The target is a TsaA-like domain-containing protein.

Target sequence: MTDHSFEIDPIGVVRTPFERPADTPKQGVNEATEGEVVLSREYEPGLEGLTSGDSIDVLWLADDADRSTLRVRDGERGVFSTRSPHRPNPICRTTCRVRAVDGTRLAVTGVDMLDESPVVDLKAPMR

Starting binder sequence: GSVMEKEYELASVKDYIILKRRVFRRFRKEIRRGDLLPAITYRKIPGGDAVIVRVKVQGDAEELEEIFRQIEELVREVRAESAQ

Folding the sequences together gives this model.
């Protein structure tokens, strides 16, 4: 029996006001919503160079998603032609604005993810 | 930092979601300080609704035993509530 997997460990979590999926914002309403990215202490050096005003891509896992989903919109669309979090590997990207960096904590705006979603990476945006 | 990892069978994905939220709430202050980071994921057990929940925690070695004792209390609570 072959067990083929790879692991990605989270580097932190996001804190947002959204406790349930129904509470998360729809398109176009979220630029001011305050949140926080909290890293494990060992990753604090990776925040060097981030300052207030920077944009940052937060890569996070929708860890409550239905990972068996391959079709959406009543079967009319394949999930990979959409941005649905319900998918085999629910890796999501939210571009946020950094408001402050304090130790392991990034105060940000523009969050749209469920509270306590795991953060798997932070990356400077393409542009 | 050290790492400890354990797996627990739960009756459903809903129970996994509840456990994850309770773990993060129980250790909210430690997580906010960056002193603790639980990684909690699941996989489905074929043939039913049950899941295996994998809990991996990075932290200080002496603290990890106590942390997992508390996580196991939460696992027992979730299991008891699920069985009702």
């Amino acid at each position: 029996m072959t067990d083929h997997s790879f692991e990605i460990d989270p580097i932190g979590v996001v804190r947002t006001p959204f406790e349930r999926p129904a509470d998360t914002p729809k398109q176009g309403v979220n630029e001011a919503t305050e949140g926080e990215v909290v890293l494990s202490r060992e990753y604090e050096p990776g925040l060097e160079g981030l300052t207030s005003g920077d944009s940052i891509d937060v890569l996070w896992l929708a860890d409550d998603a239905d990972r068996s989903t391959l079709r959406v919109r009543d079967g009319e669309r394949g999930v990979f032609s959409t941005r649905s979090p319900h998918r085999p590997n629910p890796i999501c990207r939210t571009t946020c604005r950094v408001r402050a960096v304090d130790g392991t904590r990034l105060a940000v705006t523009g969050v749209d993810m469920l509270d306590e979603s795991p953060v798997v990476d932070l990356k400077a945006p393409m542009r | 930092g050290s790492v400890m990892e354990k797996e627990y069978e739960l009756a459903s994905v809903k129970d996994y979601i509840i456990l994850k939220r309770r773990v993060f709430r129980r250790f909210r202050k430690e997580i906010r300080r960056g002193d603790l980071l639980p990684a909690i994921t699941y996989r489905k057990i074929p043939g039913g609704d049950a899941v295996i929940v994998r809990v991996k925690v990075q932290g200080d070695a002496e603290e990890l035993e106590e942390i997992f004792r508390q996580i196991e209390e939460l696992v027992r609570e979730v299991r008891a509530e699920s069985a009702q």

Every structure and binding outcome here comes from computation rather than experiment.

## Candidate 1: Lys20His and Lys56Tyr

Lys20, on the binder's first helix, forms a salt bridge with target Asp63, while Lys56, on its third strand, pairs with target Glu7 and Asp9. Substituting histidine and tyrosine is expected to weaken binding greatly, so the starting design remains the baseline. No reliable bound arrangement emerges, plausibly because largely neutral rings cannot replace these charge pairs.

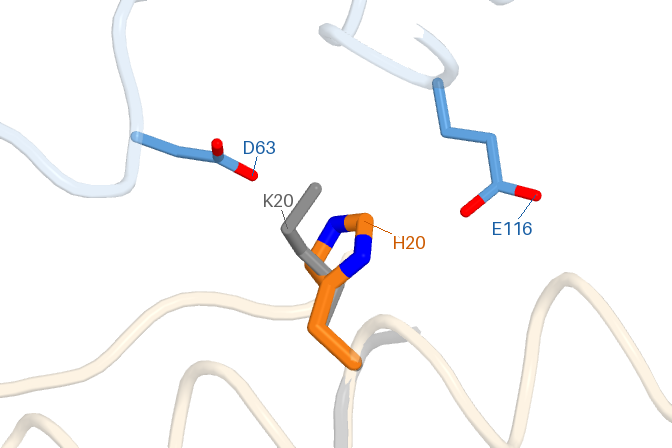
Lys20His is overlaid on the baseline pose, with the old side chain gray, the new one orange, and target Asp63 and Glu116 blue. The close-ups each come from a single predicted structure, whose polar contacts are dashed; a bond that most other predictions lack is treated as absent in the text.

## Candidate 2: Tyr16His

The binder's Tyr16, on the first helix, hydrogen-bonds to the backbone of target Asp63. After Tyr16His, the binder is predicted to hold about as tightly as the baseline, which stays. Histidine keeps that bond and adds another to target Asp64, without evident benefit.

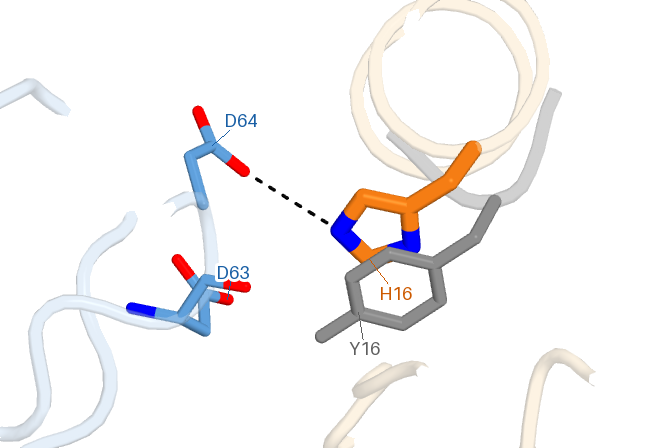
Tyr16His is shown with target Asp63 and Asp64.

## Candidate 3: Arg54Glu

Arg54Glu reverses a third-strand charge that pairs with target Glu7. Predicted binding moves upward, and this candidate becomes the baseline. Glu54 has no lasting target partner, but binder Lys20 and Lys44 now rest against target Glu116 and Asp66, respectively. Any benefit may be indirect, since losing a salt bridge does not explain it.

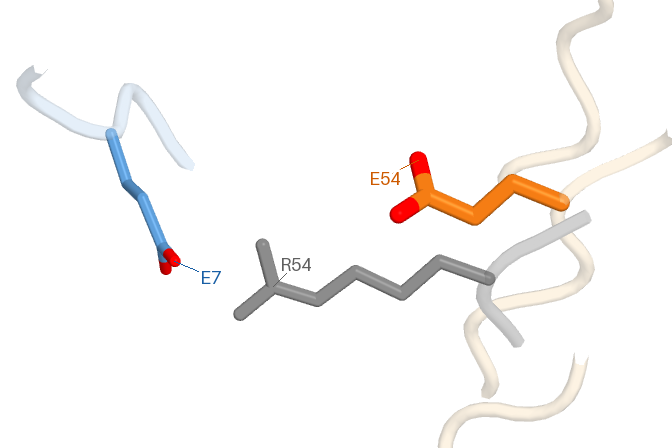
Arg54Glu is shown with target Glu7.

## Candidate 4: Arg21Ile

Arg21, on the binder's first helix, only grazes target Glu116. With Arg21Ile, the modelled hold loosens sharply, and arginine stays. The variant cannot be placed confidently on the target. So slight a contact does not explain the loss, though positive charge may matter near this acidic surface.

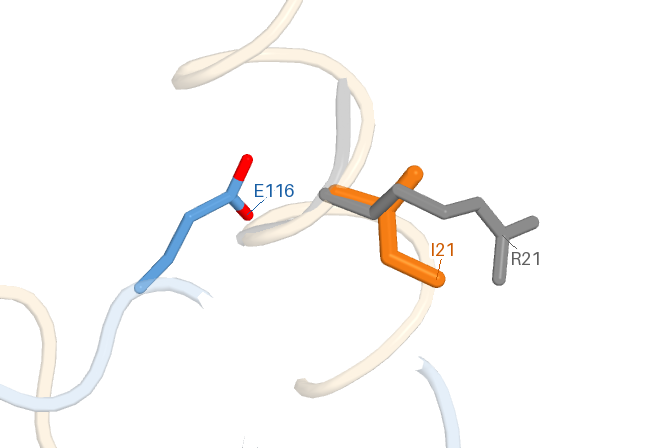
Arg21Ile is overlaid on the baseline pose beside target Glu116.

## Candidate 5: Arg21Met and Arg28Met

Methionine replaces both Arg21, which brushes target Glu116, and Arg28, farther along the binder helix near the like charge of target Arg15. The pair is expected to weaken binding severely and is dropped. No dependable complex results. Losing Arg21 may again be responsible, but the effects cannot be separated.

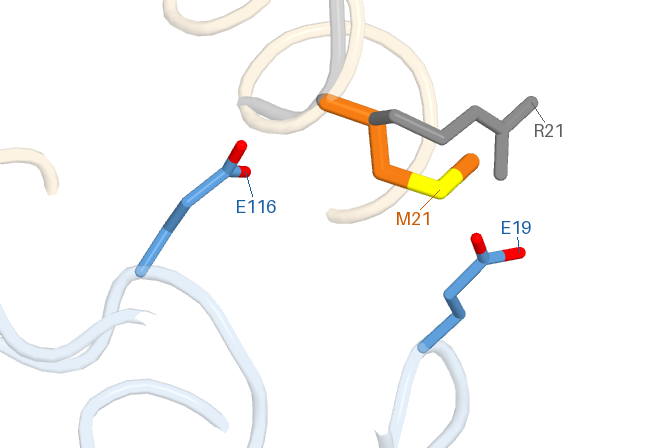
Arg21Met is overlaid on the baseline pose beside target Glu19 and Glu116.

## Candidate 6: Arg33Tyr and Tyr42Gly

Binder Arg33 ends the first helix, its backbone hydrogen-bonded to target Arg41. Binder Tyr42, on the second strand, lies against target Asp64 and Ala65 and bonds to the latter's backbone. After both substitutions, the predicted hold is far looser than that of the baseline, which stands. The binding geometry is unresolved. Flexible glycine may destabilize the strand, although either change could contribute.

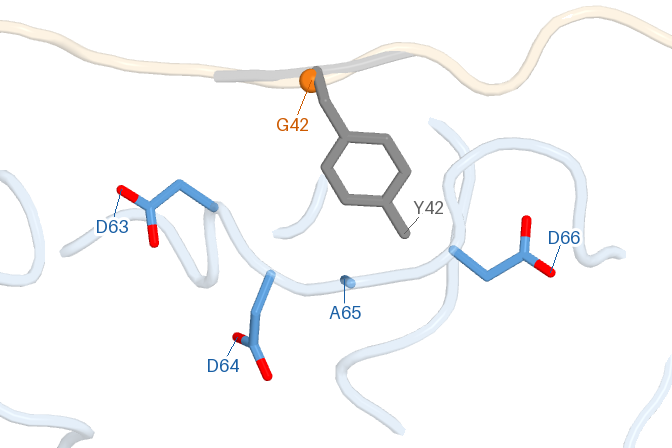
Tyr42Gly is overlaid on the baseline pose beside target Asp63 through Asp66.

## Candidate 7: Lys56Tyr

Lys56Tyr now alone replaces the binder lysine that pairs with target Glu7 and Asp9. Computed binding falls steeply, and lysine is retained. No convincing placement is found, suggesting that this acidic loop needs a positive partner. This substitution could suffice to explain the first candidate, leaving the effect of Lys20His unknown.

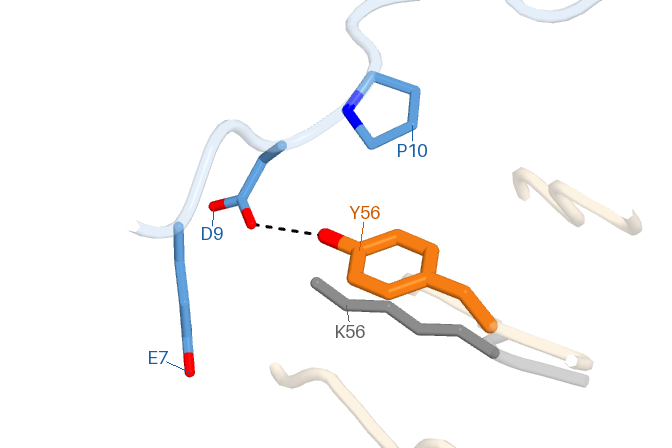
Lys56Tyr is shown with target Glu7, Asp9 and Pro10.

## Candidate 8: Ile31Thr and Tyr42Pro

Ile31Thr alters a first-helix residue lightly touching target Val13 and Val38, while Tyr42Pro removes the ring beside target Asp64 and Ala65. With both, the predicted hold loosens greatly, and neither is kept. The new contacts are uncertain. Proline may distort the strand, and polar threonine may suit the valines poorly.

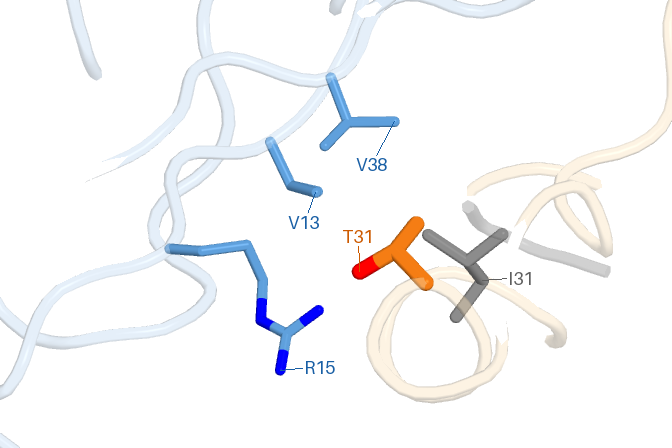
Ile31Thr is shown with target Val13, Arg15 and Val38.

## Candidate 9: Tyr42Phe and Glu65Asp

Tyr42Phe removes the hydroxyl from the residue bonded to target Ala65, and Glu65Asp shortens a second-helix side chain without persistent target contact. Together they are expected to leave binding about as it is, so the baseline stands. Phe42 still meets target Asp64, but its contacts with target Ala65 vanish, as does the packing of binder Lys44 against target Asp66. The hydroxyl appears dispensable here.

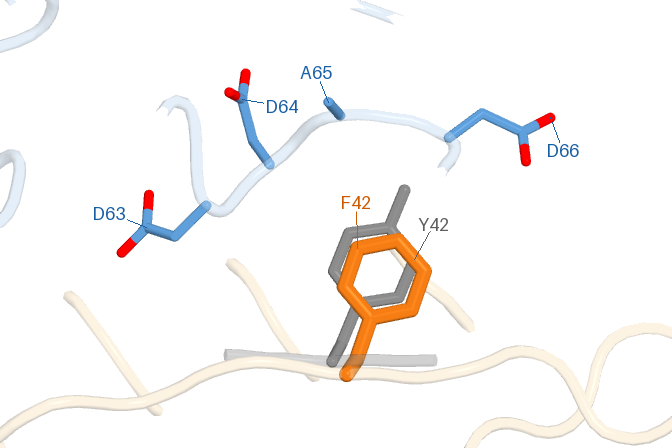
Tyr42Phe is shown with target Asp63 through Asp66.

## Candidate 10: Tyr42Leu

Leucine replaces the binder ring lying against target Asp64 and Ala65. After Tyr42Leu, the binder is predicted to hold more tightly and becomes the baseline. Leu42 touches target Asp64 and makes a backbone-to-backbone hydrogen bond with target Asp63. Binder Lys20 trades packing against target Asp63 for a bond to the Asp115 backbone, binder Leu37 reaches target Val13, and binder Ala39 shifts from target Pro10 to Pro118. The gain may reflect this broader resettling.

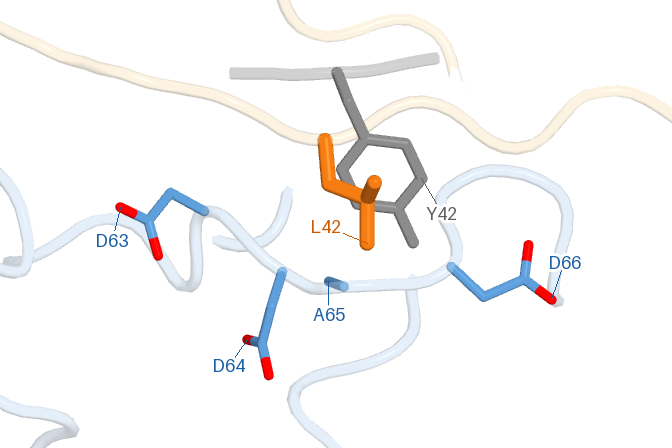
Tyr42Leu is shown with target Asp63 through Asp66.

## Candidate 11: Tyr16Lys and Ala39Phe

Binder Tyr16 now hydrogen-bonds to target Asp63 and rests against it and Asp64, while Ala39, on the binder's second strand, touches target Pro118. Predicted binding rises with lysine and phenylalanine, and both carry forward.

Lys16 forms salt bridges with those aspartates, and Phe39 spans target Pro10, Leu61 and Pro118. Binder Ile17 gains contact with target Asp64, while binder Lys20, Leu37 and Thr41 lose contacts with target Asp115, Val13 and Asp63, respectively. Charge pairing and fuller hydrophobic burial are both plausible causes, but neither is isolated.

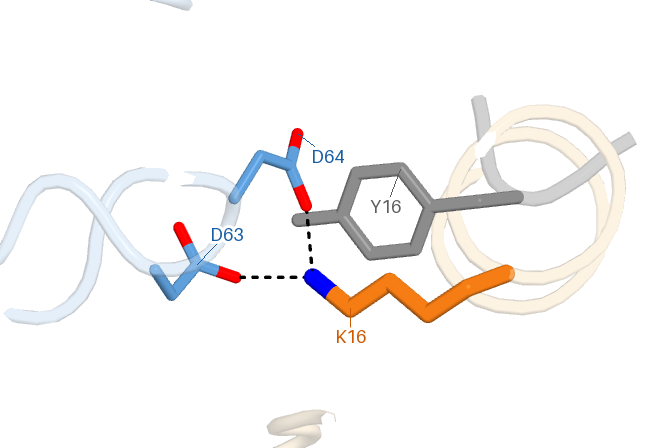
Tyr16Lys is shown with target Asp63 and Asp64.

## Candidate 12: Arg32Asp

Arg32, late in the binder's first helix, pairs with target Glu36 but presses against the like charge of target Arg105. With Arg32Asp, the modelled hold tightens, giving a new baseline. Asp32 forms a salt bridge with target Arg15, and its backbone bonds to target Arg105. Binder Arg28 also pairs with target Glu116. An acid probably turns repulsion into attraction at this basic patch.

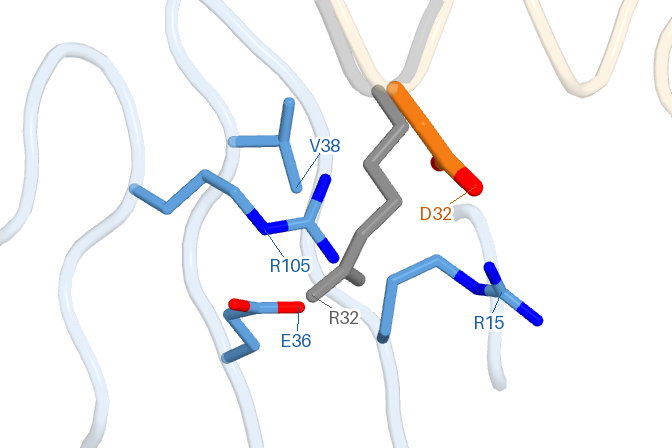
Arg32Asp is shown with target Arg15, Glu36, Val38 and Arg105.

## Candidate 13: Arg33Gln

Arg33Gln neutralizes the binder residue whose backbone bonds to target Arg41. Predicted binding stays roughly level, and the substitution is not adopted. The bond persists, and binder Asp35 gains packing against that target arginine. A backbone contact plausibly depends little on this side-chain exchange.

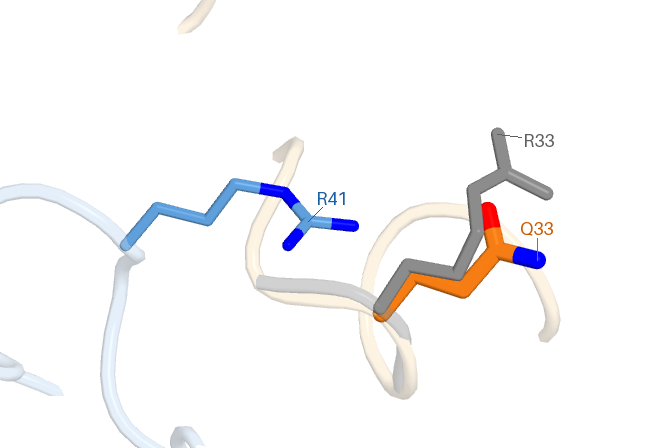
Arg33Gln is shown with target Arg41.

## Candidate 14: Leu42Tyr and Glu54Arg

Binder Leu42 now only skims target Asp63, Asp64 and Ala65, and binder Glu54 lacks a stable target partner. Restoring the starting residues is expected to improve binding, and both enter the baseline. Tyr42 rests on target Asp64 and bonds to its backbone and that of Ala65, while Arg54 again pairs with target Glu7. The opposite substitutions are favored in earlier backgrounds, so at least one preference seems to depend on the surrounding interface.

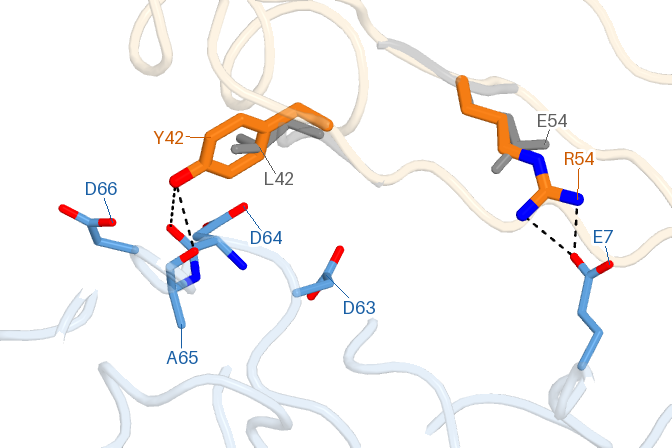
Leu42Tyr and Glu54Arg are shown with target Glu7 and Asp63 through Asp66.

## Candidate 15: Arg28Trp and Phe39Glu

Binder Arg28 pairs with target Glu116 near target Arg15, and binder Phe39 covers target Pro10, Leu61 and Pro118. After these substitutions, the computed hold is much looser than that of the baseline, which remains. No trustworthy bound structure emerges. Placing a carboxylate on a nonpolar patch and losing a salt bridge could each be costly.

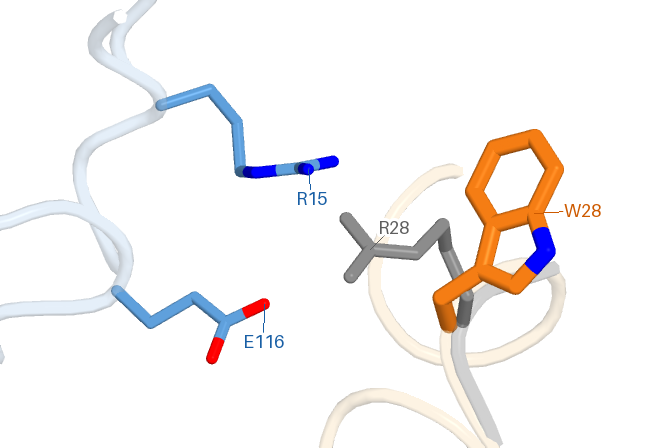
Arg28Trp is overlaid on the baseline pose beside target Arg15 and Glu116.

## Candidate 16: Tyr42Thr and Lys56Gln

Tyr42Thr shortens the binder residue bonded to target Asp64 and Ala65, and Lys56Gln neutralizes the partner of target Glu7 and Asp9. With both, the predicted hold loosens, and the baseline is kept. Thr42 makes no sustained target contact, Gln56 merely brushes target Asp9 and Pro10, and binder Lys16 loses its bond to the backbone of target Asp63. Poorer engagement of either acidic loop could explain the decline.

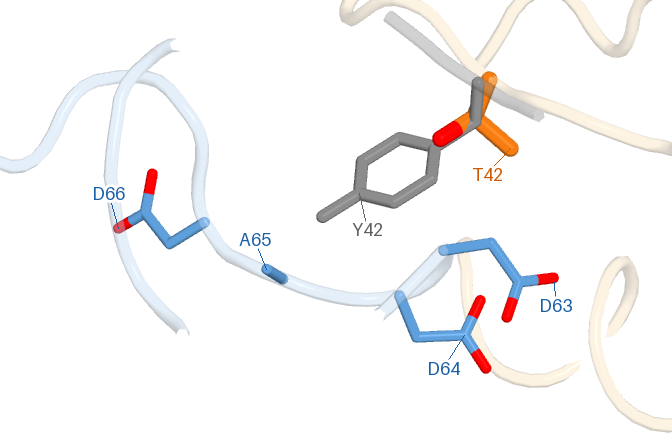
Tyr42Thr is shown with target Asp63 through Asp66.

## The resulting design

Candidate 14 is the best overall, with far better predicted binding than the start. Its net substitutions are Tyr16Lys, Arg32Asp and Ala39Phe.

Final binder sequence: GSVMEKEYELASVKDKIILKRRVFRRFRKEIDRGDLLPFITYRKIPGGDAVIVRVKVQGDAEELEEIFRQIEELVREVRAESAQ

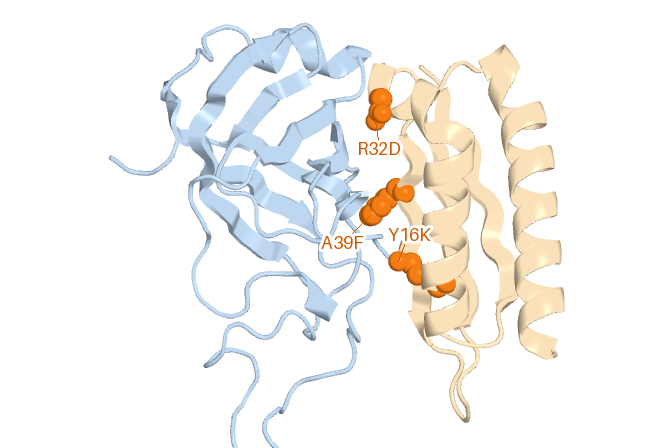
The final complex shows the target in pale blue and the binder in pale orange, with side chains that differ from the start as orange spheres.

The predictions favor matching charge locally: binder lysines at 16 and 20 beside the target's Asp63 loop, lysine at 56 facing target Glu7 and Asp9, and aspartate at 32 near target Arg15 and Arg105. In the best model, nonpolar packing comes from binder Phe39 over target Pro10, Leu61 and Pro118, binder Phe24 against target Val13, and binder Leu37 along target Pro10 through Gly12. Binder residues 33 to 35 engage target Arg41 through backbone bonds and an aspartate.

The predictions also favor a bulky residue at binder position 42, with tyrosine preferred alongside Arg54 in the final setting. They disfavor replacing binder Arg21 with a nonpolar residue or removing the charge at 56. Less certainly, because the evidence comes from paired substitutions, they argue against an acid at 39 and against glycine, proline or threonine at 42.